# Reshaping a nanobody against an ArsC family protein

The starting design is a nanobody (VHH) that sits against a mostly helical patch of an ArsC family protein, using its three binding loops (CDR1, CDR2 and CDR3) and part of its framework. All structures and binding outcomes here come from computation, and none has been measured.

Target sequence: MNIQIFGTKKSFDTKKAQRYFKERRIKFQFIDLKEKGMSKGELESVMRCVGGIDGVLDRDAKDQDTVALITYLAESQKFEKLLENQQVLREPIVRNGRQATVGYQPDVWKGWE

Starting nanobody: QVQLVESGGGMVQPGGSLRLSCAASGFTFSKRFMSWVRRAPGKGPEWVSTILPDGIEKYYADSVKGRFTISRDNAKNTLYLQMNSLKPEDTALYYCARFVKSPRRPGPEPHWGQGTQVTVSS

Predicted complex (target, then binder):
Amino acid sequence: MNIQIFGTKKSFDTKKAQRYFKERRIKFQFIDLKEKGMSKGELESVMRCVGGIDGVLDRDAKDQDTVALITYLAESQKFEKLLENQQVLREPIVRNGRQATVGYQPDVWKGWE
Amino acid sequence: QVQLVESGGGMVQPGGSLRLSCAASGFTFSKRFMSWVRRAPGKGPEWVSTILPDGIEKYYADSVKGRFTISRDNAKNTLYLQMNSLKPEDTALYYCARFVKSPRRPGPEPHWGQGTQVTVSS
């Protein structure tokens, strides 16, 4: 297992994800999206797992202008805007190598073992 | 009260030009991105173009790229769409749009005016 958890320290579900792996003594890397964004390759990989933009965009993010911009741009332009504006990503994003989830997904993580 | 009033539509021949205008009121126009959306007969809404608040960053649907130019005048609270080299498939009701948080579901929803009709036919 090669677990990475992307989120912010203030997110309840991001904290729950960290606790899930810690309690099971599974090593993980936490990436604070306020300090470091996902790379292009990382975000592309997650999107392939969860159904593209619709799987990773937080439609209830505080920055509703950016959510609207990304939602209504041409498909070819959405990814670059999302990569530039990761404050509108759903949390947590959890990667295990080429596998990924968005949101608190303990039932999926159980199956990764 | 937020109002968006589109104007400048009409009938033109293929290859012709039209300039659409949208008068905005009831919100801080200069701080919001604005869009044009169109609805062809029998079809759902199609996004056409978006311009960011500073008037510099602009986006276009592939079907209109190179033919349409979006612009804004923040001092006059007015949005524009210059449409050149018009084709019959550009025939639609054109709406000036902004997006607001939906009170009923997650994510933003469009708010637009009554629209202005553009008809391109021989």
């Amino acid at each position: 297992m090669n677990i990475q958890i992307f989120g912010t320290k203030k997110s309840f579900d991001t904290k729950k994800a960290q606790r899930y792996f810690k309690e099971r003594r599974i090593k993980f890397q936490f990436i604070d999206l306020k300090e470091k964004g996902m790379s292009k390759g990382e975000l592309e990989s997650v999107m392939r797992c969860v159904g593209g933009i619709d799987g990773v965009l937080d439609r209830d993010a505080k920055d509703q202008d950016t959510v609207a911009l990304i939602t209504y741009l041409a498909e070819s332009q959405k990814f670059e805007k999302l990569l530039e504006n990761q404050q509108v990503l759903r949390e947590p994003i959890v990667r295990n190598g080429r596998q990924a989830t968005v949101g608190y997904q303990p039932d999926v993580w159980k199956g990764w073992e | 009260q937020v109002q968006l009033v589109e104007s400048g539509g009409g009938m033109v021949q293929p290859g012709g030009s039209l300039r659409l205008s949208c008068a905005a009121s009831g919100f801080t126009f200069s701080k919001r991105f604005m869009s044009w959306v169109r609805r062809a007969p029998g079809k759902g809404p199609e996004w056409v173009s978006t311009i960011l608040p500073d008037g510099i960053e602009k986006y276009y649907a592939d079907s209109v790229k190179g033919r349409f130019t979006i612009s804004r005048d923040n001092a006059k609270n007015t949005l524009y769409l210059q449409m050149n080299s018009l084709k019959p498939e550009d025939t639609a009701l054109y709406y000036c749009a902004r997006f607001v948080k939906s009170p009923r579901r997650p994510g933003p929803e469009p708010h637009w005016g009554q629209g202005t009709q553009v008809t391109v036919s021989s």

Numbering is sequential along each chain and follows no antibody scheme. The center of the interface is largely nonpolar: the binder's Phe33, Trp47, Leu52, Phe99 and Pro108 cover the target's Val67, Ala68, Leu69, Tyr72, Leu73 and Ala74. Around it, the binder's Arg32, Glu57 and Lys101 form salt bridges with the target's Asp65, Lys81 and Asp60, respectively. Each trial alters the best design so far, called the reference, and is compared with it.

## Trial 1: L52R/Y59E/F99A

With L52R/Y59E/F99A, the nanobody is predicted to bind much more weakly. In the reference, CDR2's Leu52 rests on target Leu69, Tyr59 lies against target Leu73 and Gln77 while hydrogen bonding to Lys81, and CDR3's Phe99 covers target Ala68 and Tyr72. The variant has no reliable placement, plausibly because the swaps add charge and remove bulk over a nonpolar surface.

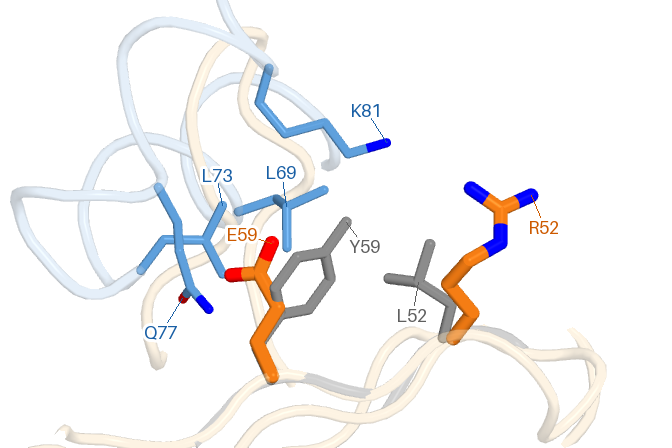
Y59E and L52R overlaid on the reference pose, with old side chains gray, new ones orange, and target Leu69, Leu73, Gln77 and Lys81 blue. Here and below, any dashes link polar atoms that lie close in one sampled model; some don't hold up in repeat predictions, and the text doesn't count them.

## Trial 2: F99Y/P103R

The modelled interaction gets stronger with F99Y/P103R, both in CDR3. Tyr99 keeps an aromatic ring on target Ala68 and Tyr72, while position 103 has no lasting contact as either proline or arginine. Elsewhere, the binder's Arg32 now nestles against target Asp65. These small changes do not reveal which swap matters, and both enter the new reference.

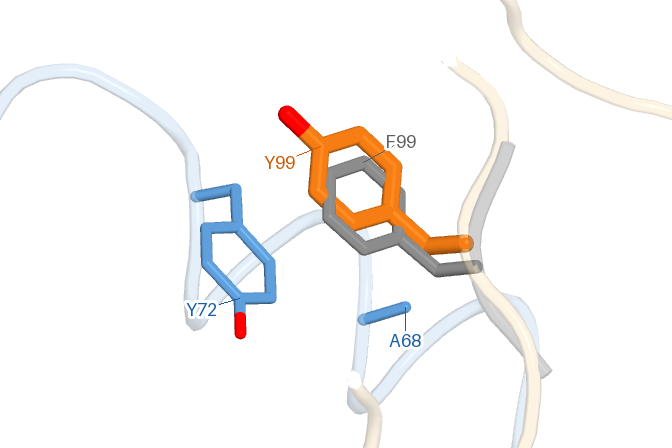
F99Y beside target Ala68 and Tyr72.

## Trial 3: K31R/Y59T

K31R/Y59T is expected to hurt badly. Lys31 in CDR1 only grazes target Asp65, whereas Tyr59 engages target Leu73, Gln77 and Lys81. Threonine is probably too short to do the same, making it the likelier cause, but the variant cannot be placed with confidence.

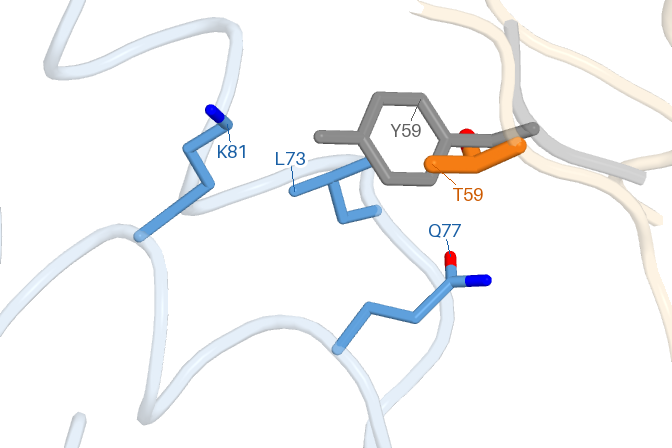
Y59T with target Leu73, Gln77 and Lys81.

## Trial 4: Y59F/Y99F/G107E

Y59F/Y99F/G107E makes the modelled interaction weaker. Phe59 preserves the packing but lacks the hydroxyl that bonds to target Lys81. Phe99 holds target Tyr72 but loses Ala68. In CDR3, Gly107's backbone hydrogen bond to target Arg59 gives way to glancing contacts from Glu107. The missing hydrogen bonds may both contribute.

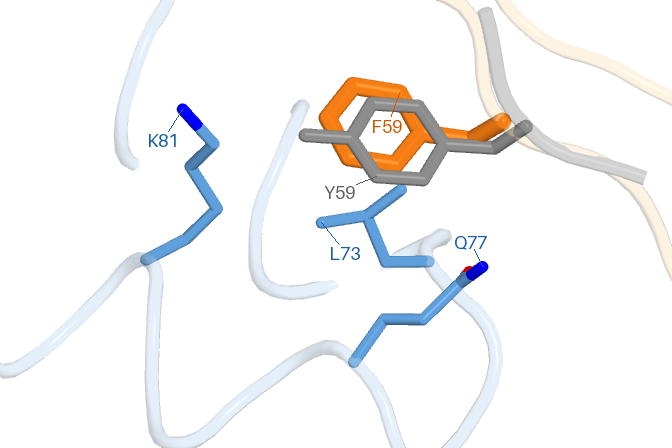
Y59F against target Leu73, Gln77 and Lys81.

## Trial 5: E57D/E109R

The pair E57D/E109R is predicted to be harmful. Asp57 in CDR2 keeps the charge of glutamate but loses the salt bridge to target Lys81, presumably because it is a carbon shorter. Position 109 in CDR3 only brushes target Tyr72 either way. Other contacts also go, including the backbone bond between binder Gly107 and target Arg59.

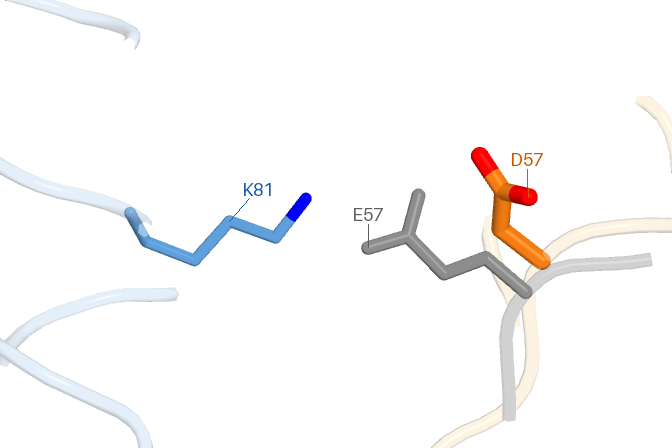
E57D and target Lys81.

## Trial 6: R32G/Y59R/Y99H

Predicted binding is far weaker after R32G/Y59R/Y99H, and no dependable pose emerges. Glycine cannot replace the salt bridge from CDR1's Arg32 to target Asp65. Arg59 would bring positive charge near target Lys81, and His99 offers target Ala68 and Tyr72 a smaller, more polar ring. Any of these could be responsible.

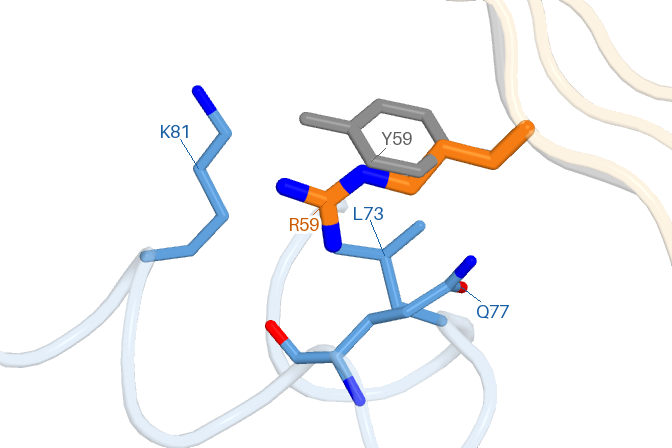
Y59R overlaid on the reference pose, with target Leu73, Gln77 and Lys81.

## Trial 7: L52E

With the single CDR2 swap L52E, the nanobody is predicted to bind much more tightly. Leu52 lies against target Leu69, whereas Glu52 only skims Leu69 and Lys81, so its own contacts explain little.

The neighbors change, however. The binder's Phe33 gains a backbone hydrogen bond with target Asp65, Thr50 settles onto target Leu69, and Trp47 gains packing on target Tyr72, although some packing on target Asp65, Ala68 and Gln77 is lost. Glutamate may complement the charge of target Lys81 while letting the surfaces seat differently. This variant becomes the reference.

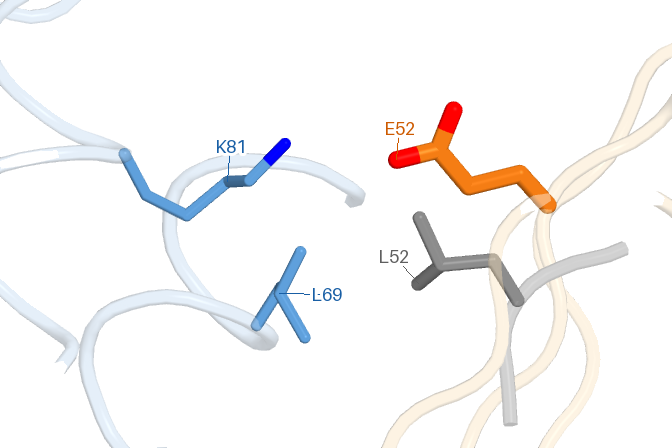
L52E near target Leu69 and Lys81.

## Trial 8: K101E/P106Q/P108V

K101E/P106Q/P108V, all in CDR3, is predicted to be very harmful. In the reference, Lys101 lies along target Asp60 and Gln64, Pro106 meets target Arg59, and Pro108 covers target Val67 and Ala68. The variant's position is uncertain. Glu101 may repel target Asp60, and removing the prolines may loosen the loop.

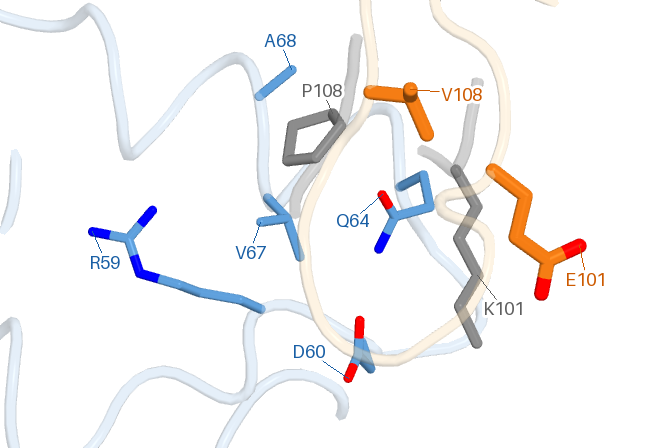
P108V and K101E overlaid on the reference pose, with target Arg59, Asp60, Gln64, Val67 and Ala68.

## Trial 9: E52L/Y99F/R104D

The modelled interaction gets much weaker with E52L/Y99F/R104D. Leu52 returns to target Leu69, but the binder's Thr50 and Tyr59 leave it, and Phe33 loses its backbone bond with target Asp65. Phe99 packs as tyrosine does, and CDR3 position 104 has no stable contact before or after. The partial reversal of trial 7 points toward E52L without isolating it.

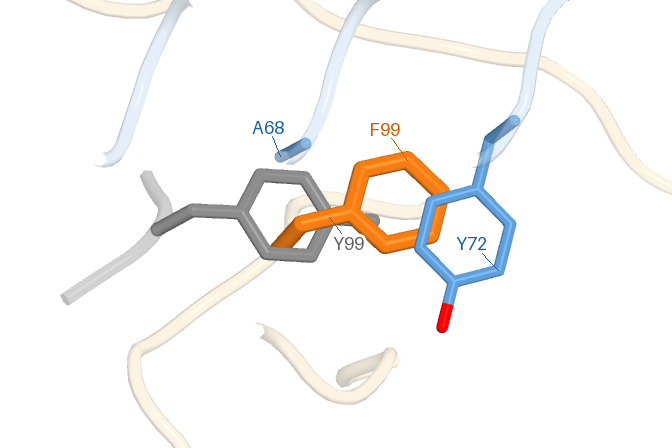
Y99F beside target Ala68 and Tyr72.

## Trial 10: F33Y/E52Y/P108S

F33Y/E52Y/P108S is expected to hurt greatly, leaving no trustworthy pose. Phe33 in CDR1 fits against target Asp65 and Leu69, where an added hydroxyl may lack room. Tyr52 replaces the acid near target Lys81 with a bulky ring, and Ser108 offers target Val67 and Ala68 less nonpolar surface than proline does. Their effects cannot be separated.

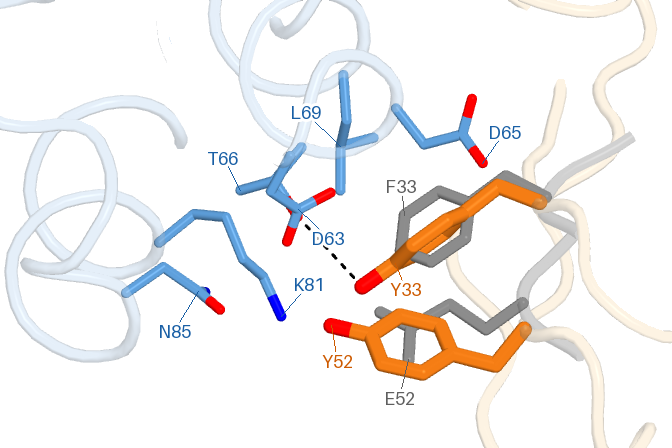
F33Y and E52Y among target residues including Asp65, Thr66, Leu69 and Lys81.

## Trial 11: E52D/G107N/P108S

The E52D/G107N/P108S variant is predicted to bind far more weakly. Gly107 uses its backbone to bond with target Arg59 and Asp60, in a geometry that asparagine might disturb. Asp52 has less reach toward target Lys81, and Ser108 again takes the proline ring off target Val67 and Ala68. Without a settled pose, these explanations remain tentative.

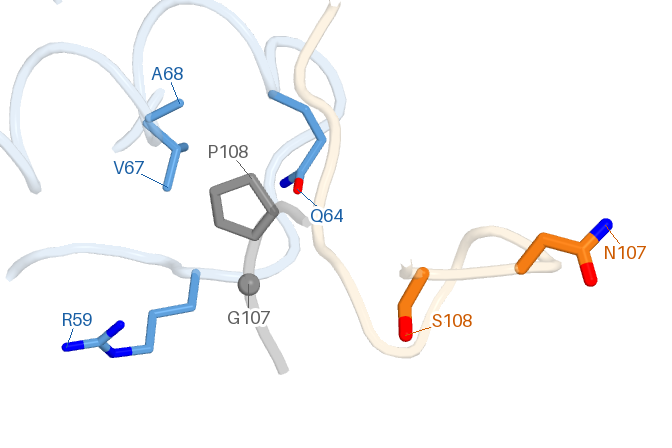
P108S and G107N overlaid on the reference pose, with target Arg59, Gln64, Val67 and Ala68.

## Trial 12: R32T/E57T/V100I

R32T/E57T/V100I sharply weakens the modelled interaction. Short, neutral threonines cannot reproduce the salt bridges from Arg32 to target Asp65 and from Glu57 to target Lys81. Val100 in CDR3 hardly reaches target Gln64, so the lost charges seem the likelier cause, though the variant's contacts are unresolved.

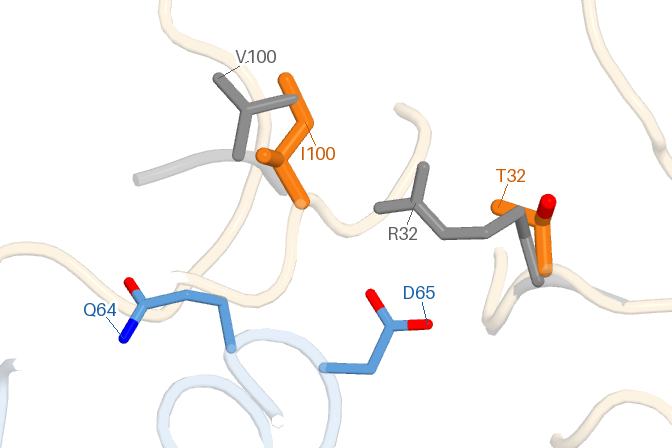
R32T and V100I overlaid on the reference pose, with target Gln64 and Asp65.

## Trial 13: T50V

On its own, T50V is predicted to be very harmful. Thr50 in CDR2 rests on target Leu69, and valine is nearly the same size, with a methyl replacing the hydroxyl. Yet the nanobody can no longer be placed reliably. The packing contact does not explain this; perhaps the hydroxyl supports the binder's own local structure.

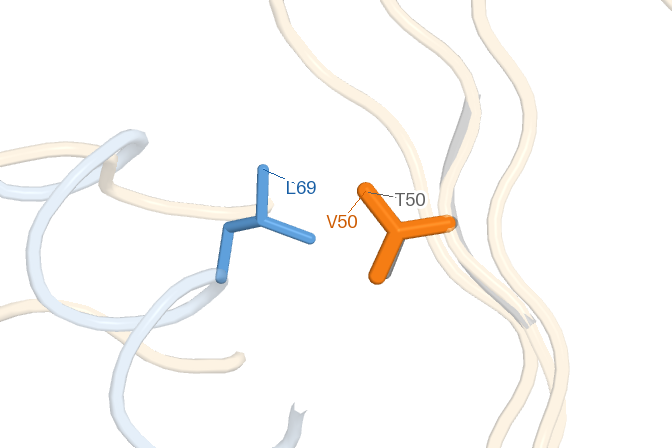
T50V overlaid on the reference pose, with target Leu69.

## Trial 14: R105G/P106R/G107A

The CDR3 swaps R105G/P106R/G107A are expected to help. Arg105 has no steady partner, whereas Gly105 makes a backbone hydrogen bond to target Asp60, and the binder's Lys101 recovers its salt bridge to that residue. In exchange, Pro106's packing and Gly107's backbone bonds disappear, leaving Arg106 and Ala107 just brushing target Arg59. Moving the glycine may let the loop bend to suit target Asp60. All three swaps join the reference.

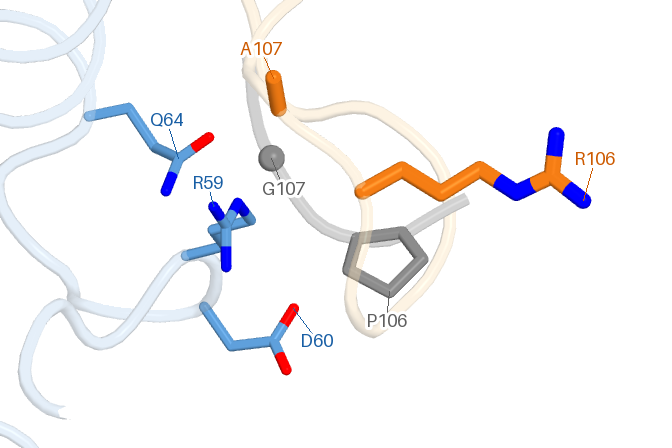
G107A and P106R with target Arg59, Asp60 and Gln64.

## Trial 15: E52L/Y99F/K101R

With E52L/Y99F/K101R, predicted binding becomes much weaker. Arg101 stays positive and touches target Gln64, but loses lysine's hold on target Asp60. As Leu52 returns to target Leu69, binder Phe33 again loses its backbone bond with target Asp65. Phe99 keeps the existing ring contacts. A regained salt bridge from binder Glu57 to target Lys81 evidently does not compensate.

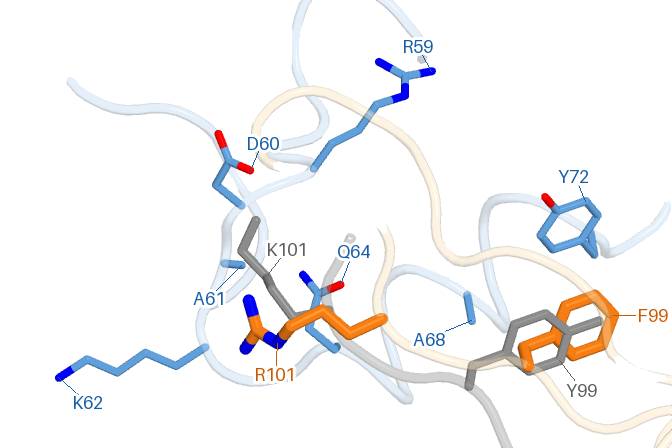
K101R and Y99F with target residues including Asp60, Gln64, Ala68 and Tyr72.

## Trial 16: F33R/K101H

F33R/K101H is predicted to be strongly harmful. Arg33 still meets target Leu69 and hydrogen bonds to Thr66 and the Asp65 backbone, but phenylalanine's packing on target Asp65 is gone. His101, shorter than lysine and mostly neutral, keeps target Gln64 and loses Asp60. The new polar contacts apparently fail to offset the combined losses.

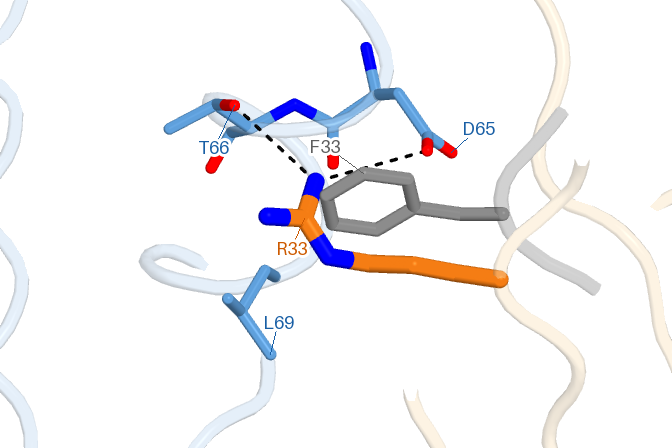
F33R with target Asp65, Thr66 and Leu69.

## The final design and what the target wants

The best design comes from trial 14 and carries L52E/F99Y/P103R/R105G/P106R/G107A. It has a confidently modelled interface and is predicted to bind much more tightly than the starting nanobody.

Final sequence: QVQLVESGGGMVQPGGSLRLSCAASGFTFSKRFMSWVRRAPGKGPEWVSTIEPDGIEKYYADSVKGRFTISRDNAKNTLYLQMNSLKPEDTALYYCARYVKSRRGRAPEPHWGQGTQVTVSS

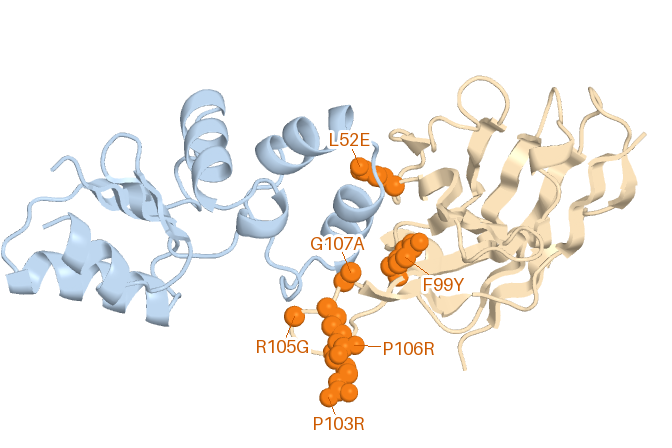
The whole final complex, with the target pale blue, the binder pale orange, and side chains that differ from the start as orange spheres.

The predictions favor rings over the target's nonpolar stretch from Val67 to Leu73, supplied by the binder's Phe33, Trp47, Tyr59, Tyr99 and Pro108. Tyr59 also offers a hydroxyl to target Lys81. At the edge, they favor Arg32 opposite target Asp65, and Lys101 with the Gly105 backbone opposite target Asp60. These preferences are inferred from contacts and grouped swaps, and Trp47 is never varied.

The clearest evidence comes from single swaps in CDR2, where the predictions strongly favor glutamate over leucine at 52 and threonine over valine at 50. Making the binder more hydrophobic near target Leu69 is expected to hurt in both cases.

The predictions also argue against stripping the central rings, removing the charges that face the target's aspartates, or assuming that similar side chains are interchangeable. Variants containing E57D or K101R keep the charge at that position yet lose its salt bridge, which suggests that reach and shape matter too.